A binder for this site on a DUF2147 domain-containing protein has to solve two chemical problems at once. It must cover a largely nonpolar patch of β-strands, and it must accommodate the acidic and basic side chains around that patch.

Target sequence: MKSCILLFSAMACVLQFTSDAIAGTTEPLDQRIRAAIALEGIAEPGIGDALCEADSRCEIISDHKLGVNVTVDRRGEGPNGGSRLTVICPEDCSFASGRSTANFRSQREFDLFSGVHNQVEILPVLTPRTAIGKIFLIIE

Starting minibinder, 68 residues: MVVEIYEFEEEDEAPEFVVQVYFNHEEVRRNGKNLKVEGIETEERYRYKDGEIKPYFIVRVFRREIPN

All structures and binding effects described here are computed, not measured. The binder lays its first helix across the patch, with support from a loop and a strand. Each trial is compared with the reference, the best design so far, which at first is the starting design.

Problem: Binder Y22, on the helix, rests against target A36 and P45. What happens to predicted binding with Y22->F?

Solution: It weakens, and the variant cannot be placed reliably on the target. Phenylalanine lacks only the hydroxyl, so that group may matter, although it shows no hydrogen bond to the target that would explain why.

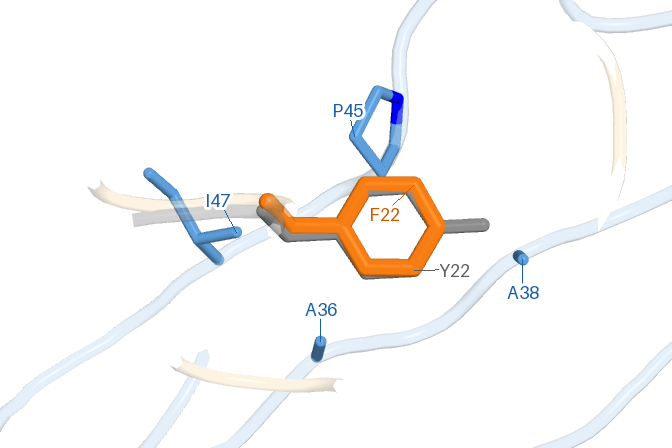
Y22->F near target A36, A38, P45 and I47, with the old side chain gray, the new one orange and target residues blue. Throughout, dashed lines are the polar contacts of just the one model drawn; the text counts only contacts that most of the models share.

Problem: Binder E16, on the helix, leans on target I138. Would the E16->D variant outcompete the reference?

Solution: No, it is predicted to lose, and its pose is uncertain. Aspartate keeps the charge but is a methylene shorter, so it may reach I138 poorly. It is also less favorable in a helix.

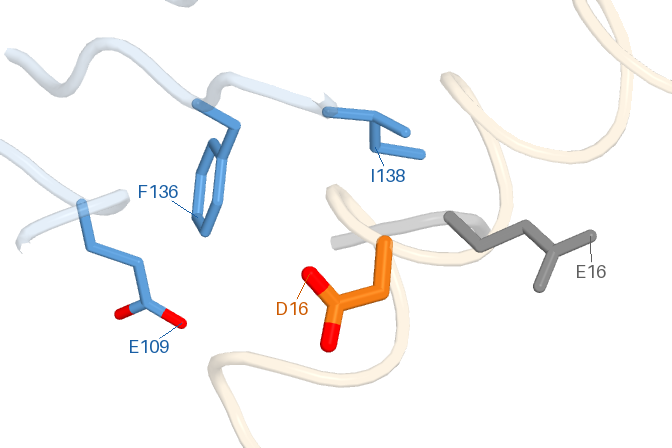
E16->D with target E109, F136 and I138.

Problem: Binder T42, on the third strand, hydrogen-bonds to target E109 and K134 and lies against E109 and F136. Does the T42->N variant bind more tightly than the reference?

Solution: No, less tightly in the prediction, with no dependable pose. Asparagine can also form hydrogen bonds, but it may miss the fit that threonine achieves with a hydroxyl and a methyl side by side.

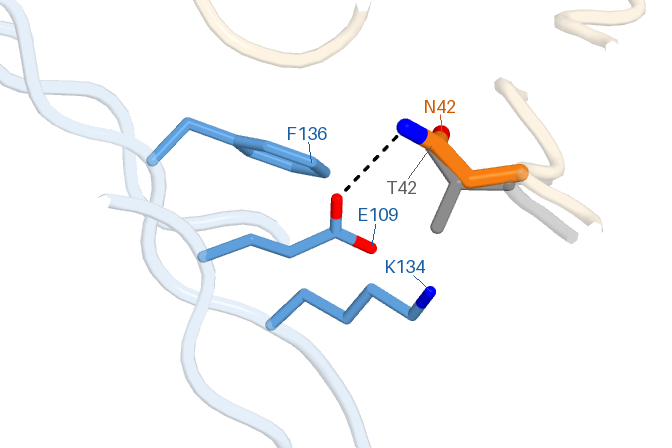
T42->N with target E109, K134 and F136.

Problem: Binder P15, early in the helix, nestles against target R108, E109 and F136. Is binding impaired by P15->E?

Solution: Yes, computed binding is impaired, and no clear arrangement emerges. A compact nonpolar ring gives way to a flexible acid, which target E109 may repel.

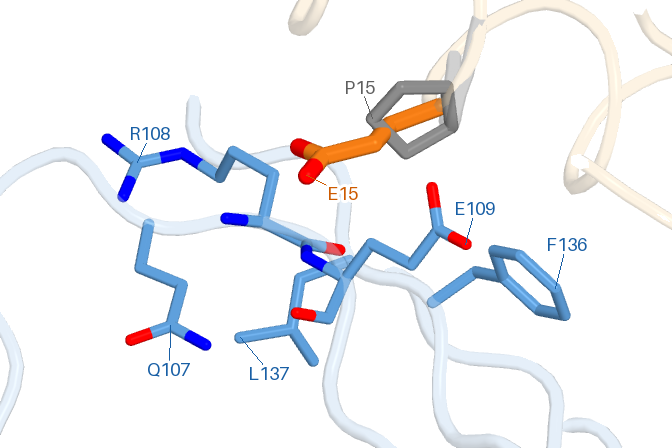
P15->E laid onto the earlier design's pose, with target R108, E109 and F136.

Problem: Binder V18, on the helix, touches target F136. Before V18->F goes on an order sheet, should we expect it to hurt binding?

Solution: Yes, predicted binding suffers, and the binder's placement becomes doubtful. Aromatic rings can pair well, but there is probably too little room here for another beside F136.

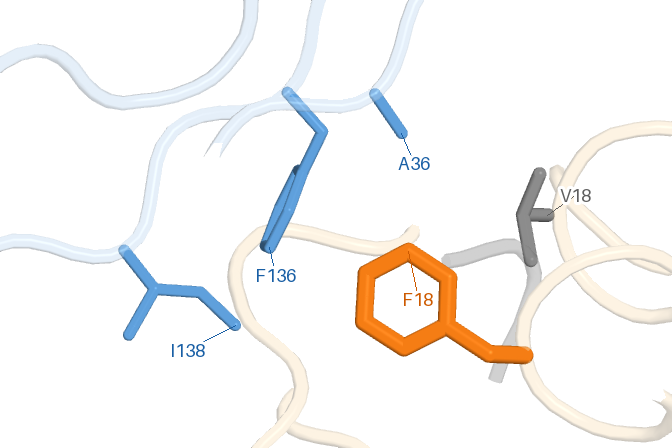
V18->F with target A36, F136 and I138.

Problem: Binder Y22 covers target A36 and P45. Hypothetically, would Y22->K make binding worse or better?

Solution: Neither, by the prediction, so the reference stays. However, the binder adopts a different pose, in which K22 has no lasting contact with the target. The tie therefore does not show that lysine can do the ring's job.

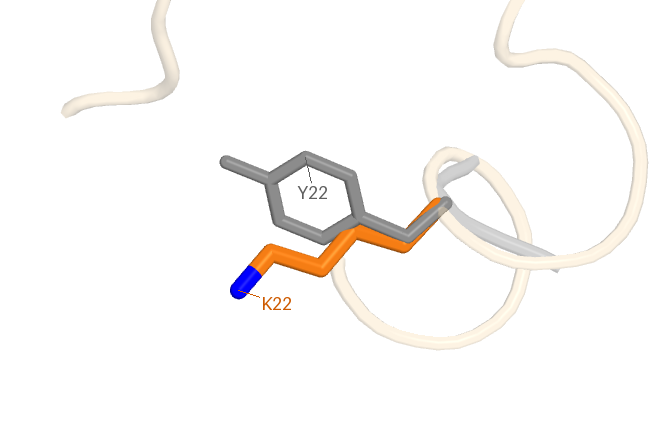
Y22->K with the old binder laid onto the new pose and no target residue close enough to draw.

Problem: Binder F23, on the helix, lies across target R34, I47, G48 and D49. What happens to binding if we go with F23->G?

Solution: Modelled binding gets weaker, and the pose is unresolved. Glycine removes the whole side chain and makes a helix more flexible, and either could account for the loss.

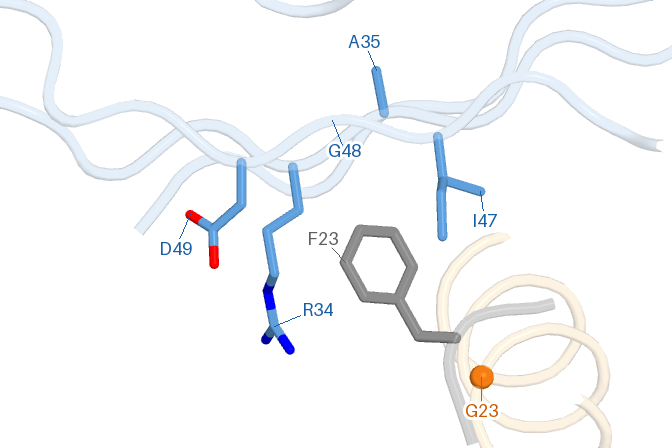
F23->G laid onto the earlier design's pose, with target R34, I47, G48 and D49.

Problem: Binder V18 meets the ring of target F136. Would the V18->A variant win the target from the reference?

Solution: No, it is expected to lose, and it has no convincing pose. Alanine may be too short to reach F136. Since phenylalanine also fares worse, this position seems sensitive to size in both directions.

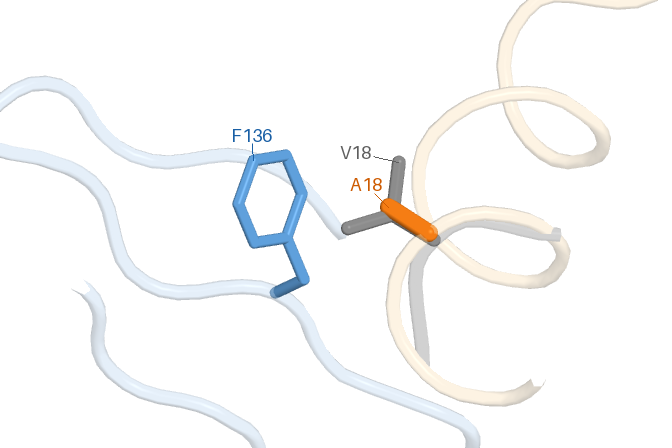
V18->A laid onto the earlier design's pose, with target F136.

Problem: Binder Q20, on the helix, only grazes target R34 and I138. Does the Q20->E variant bind more tightly than the reference?

Solution: Yes, it is predicted to bind more tightly. E20 forms a salt bridge with target R34. Glutamate is about the size of glutamine, so the gain likely comes from its charge. Q20->E is carried forward in the new reference.

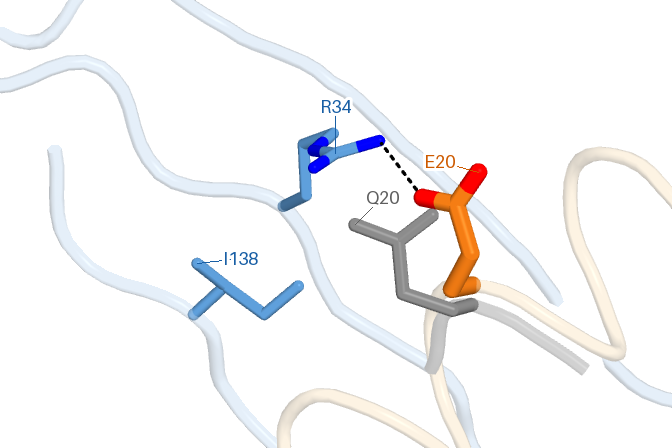
Q20->E with target R34 and I138.

Problem: Binder V18 still sits against target F136. Is binding impaired by V18->M?

Solution: Yes, predicted binding is severely impaired, and the complex has no trustworthy geometry. Methionine is nonpolar too, but its long, flexible chain probably fits poorly where compact valine sits.

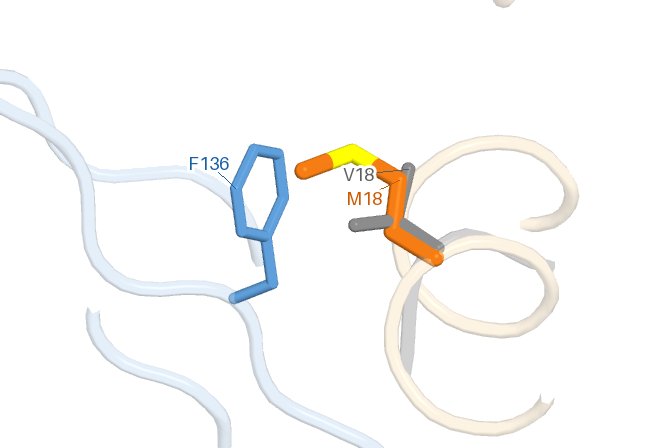
V18->M laid onto the earlier design's pose, with target F136.

Problem: Binder E26, in the loop after the helix, touches target P45 and lies close to target E44, another acid. If we order E26->M, does it hurt binding?

Solution: No, it is predicted to help greatly. M26 keeps the contact with P45, while elsewhere binder T42 loses its hydrogen bond to target K134. The likely benefit is relief from charge repulsion, perhaps along with a better nonpolar match to proline. The reference now carries Q20->E/E26->M.

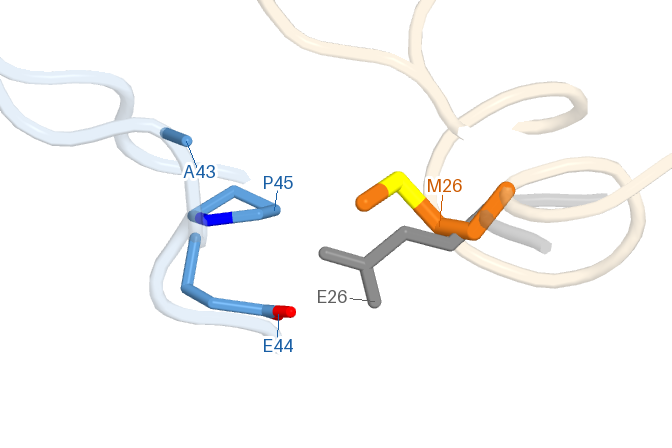
E26->M with target A43, E44 and P45.

Problem: In this reference, binder Y22 spans target A36, A38 and P45. Would Y22->A make binding worse or better?

Solution: Far worse, as computed. A22 reaches only P45, and the return of the hydrogen bond from binder T42 to target K134 does not compensate. In this pose, a large side chain seems necessary to cover the target's small alanines.

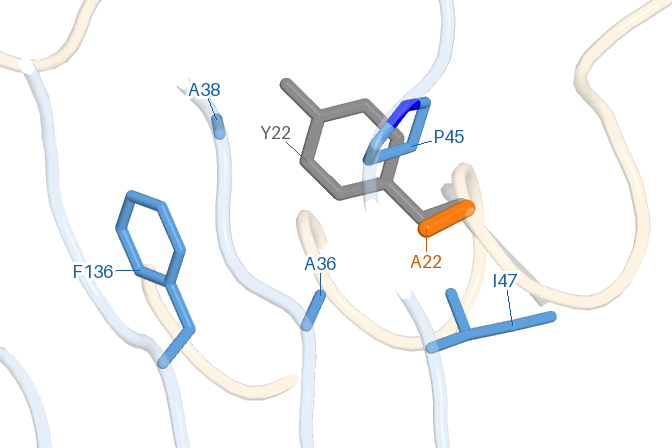
Y22->A with target A36, A38, P45, I47 and F136.

Problem: Binder V18 presents a branched side chain to target F136. What happens to binding with V18->I?

Solution: Predicted binding gets much weaker. I18 still touches F136, but binder T42 loses its contact with that ring and binder Y22 gains one. The extra methylene may be enough to disturb the packing around F136.

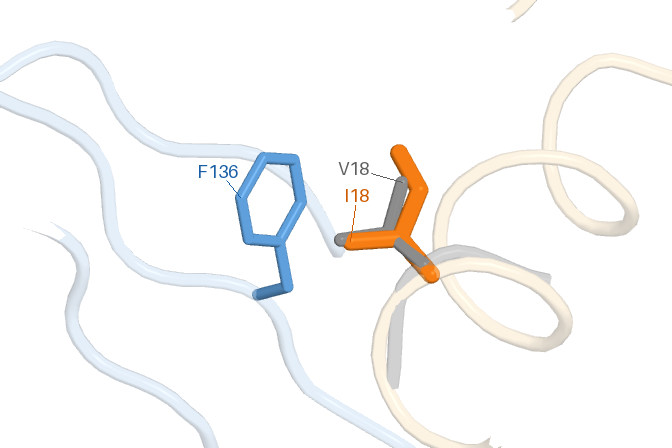
V18->I with target F136.

Problem: Binder P15 fits against target R108, E109 and F136. Would the P15->H variant outcompete the reference?

Solution: No, it is predicted to lose by a wide margin. H15 touches R108 and F136 and hydrogen-bonds to E109. Binder E16 replaces E20 in the salt bridge with target R34, and binder Y22 reaches F136, but binder V19 parts from target F136 and L137. The larger ring probably shifts the helix at the expense of central packing.

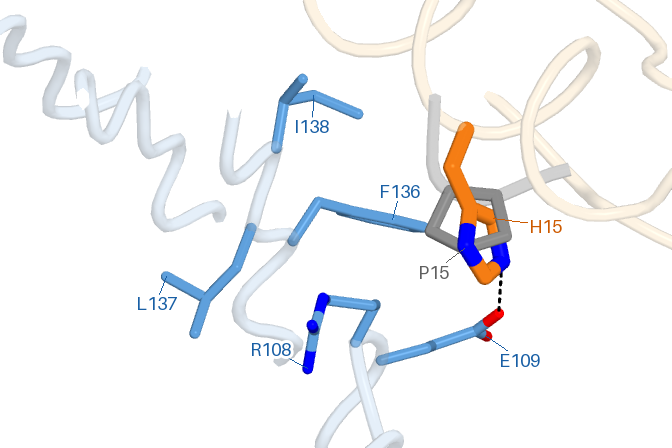
P15->H with target R108, E109, F136, L137 and I138.

Problem: Binder F23 rests on target R34, I47, G48 and D49. Does the F23->Y variant hold the target more tightly than the reference does?

Solution: No, far less tightly in the prediction, and it settles into no reliable pose. The added hydroxyl may be hard to accommodate where the ring meets the target strand.

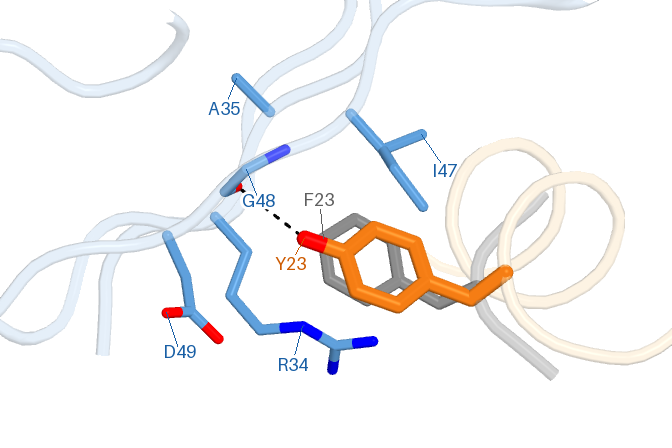
F23->Y with target R34, A35, I47, G48 and D49.

Problem: Binder D12, near the start of the helix, makes no consistent contact with the target. Is binding impaired by D12->H?

Solution: Not at all; computed binding is enhanced. H12 makes no consistent contact either, although binder Y22 now also touches target F136. The effect may be indirect, and the contacts do not establish its cause. The reference becomes D12->H/Q20->E/E26->M.

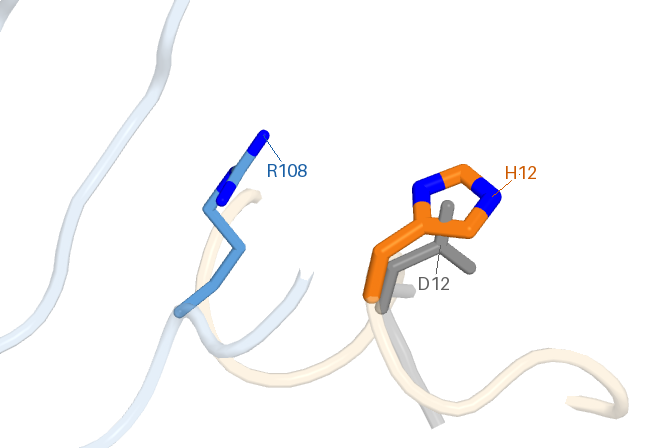
D12->H with target R108.

Problem: Binder N24, on the helix, just brushes target R34. Before ordering N24->F, should we expect it to hurt binding?

Solution: No, it is predicted to be essentially neutral, and it is not kept. F24 also only skims R34, while binder E20 gains contact with target I138. The ring probably buries too little surface to matter.

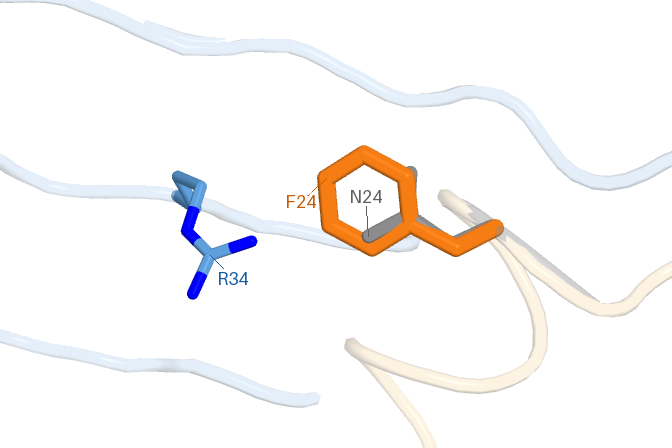
N24->F with target R34.

Problem: With H12 now in the reference, binder F23 still lies on target R34, I47, G48 and D49. Would F23->Y make this binder worse or better?

Solution: Far worse again in predicted binding. This time Y23 can be placed: it lies against R34, I47 and G48 and hydrogen-bonds to the backbone of G48 and D49. Those bonds may not repay the cost of stripping water from the hydroxyl and making room for it.

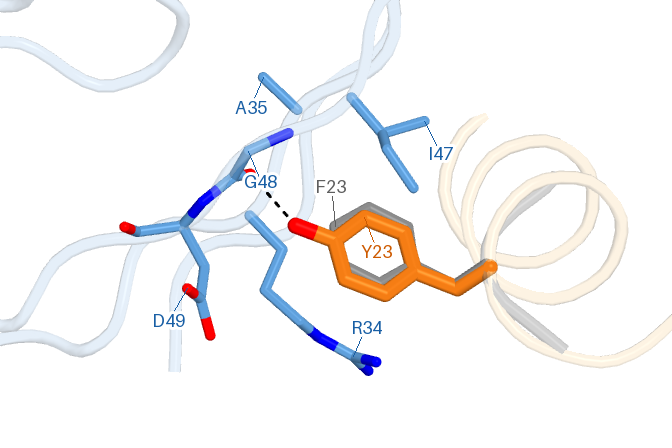
F23->Y beside target R34, A35, I47, G48 and D49.

The best design overall carries D12->H/Q20->E/E26->M. Its interface is modelled with confidence, and its predicted binding is far better than that of the starting design.

Final sequence: MVVEIYEFEEEHEAPEFVVEVYFNHMEVRRNGKNLKVEGIETEERYRYKDGEIKPYFIVRVFRREIPN

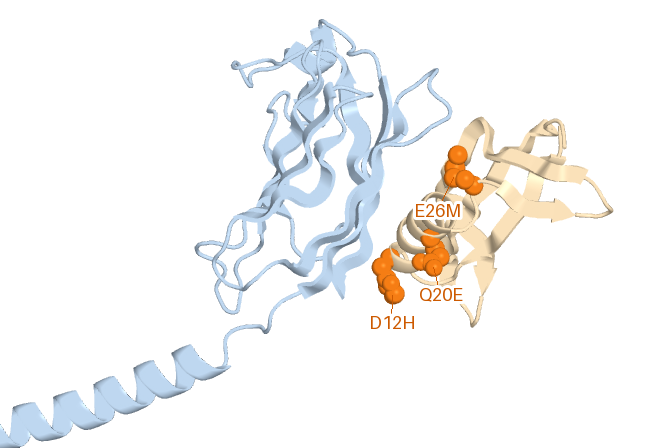
The whole final complex, with the target pale blue, the binder pale orange and the side chains that differ from the start as orange spheres.

For this target, the predictions favor a closely fitted nonpolar core around target F136, formed by binder P15, V18, V19, Y22 and T42. They prefer compact proline at 15, valine at 18 over every smaller or larger residue tried, and threonine at 42, which both packs and hydrogen-bonds to target E109. V19 is central but untested. The binder's aromatic positions have different preferences: tyrosine at 22 over target A36, A38 and P45 in this pose, and phenylalanine at 23 against target R34 and the strand from I47 to D49.

At the rim, the predictions favor glutamate at binder position 20 to pair with target R34, uncharged methionine at 26 beside target E44 and P45, and glutamate over aspartate at 16 against target I138. Binder K36, also untested, keeps a salt bridge with target E44. Histidine is favored at 12 for reasons that remain unclear.

The predictions argue against placing an acid beside target E44 or E109, cutting the binder's aromatic side chains down to alanine or glycine, and adding bulk at binder positions 15, 18 or 23, even when the larger residue offers a new hydrogen bond.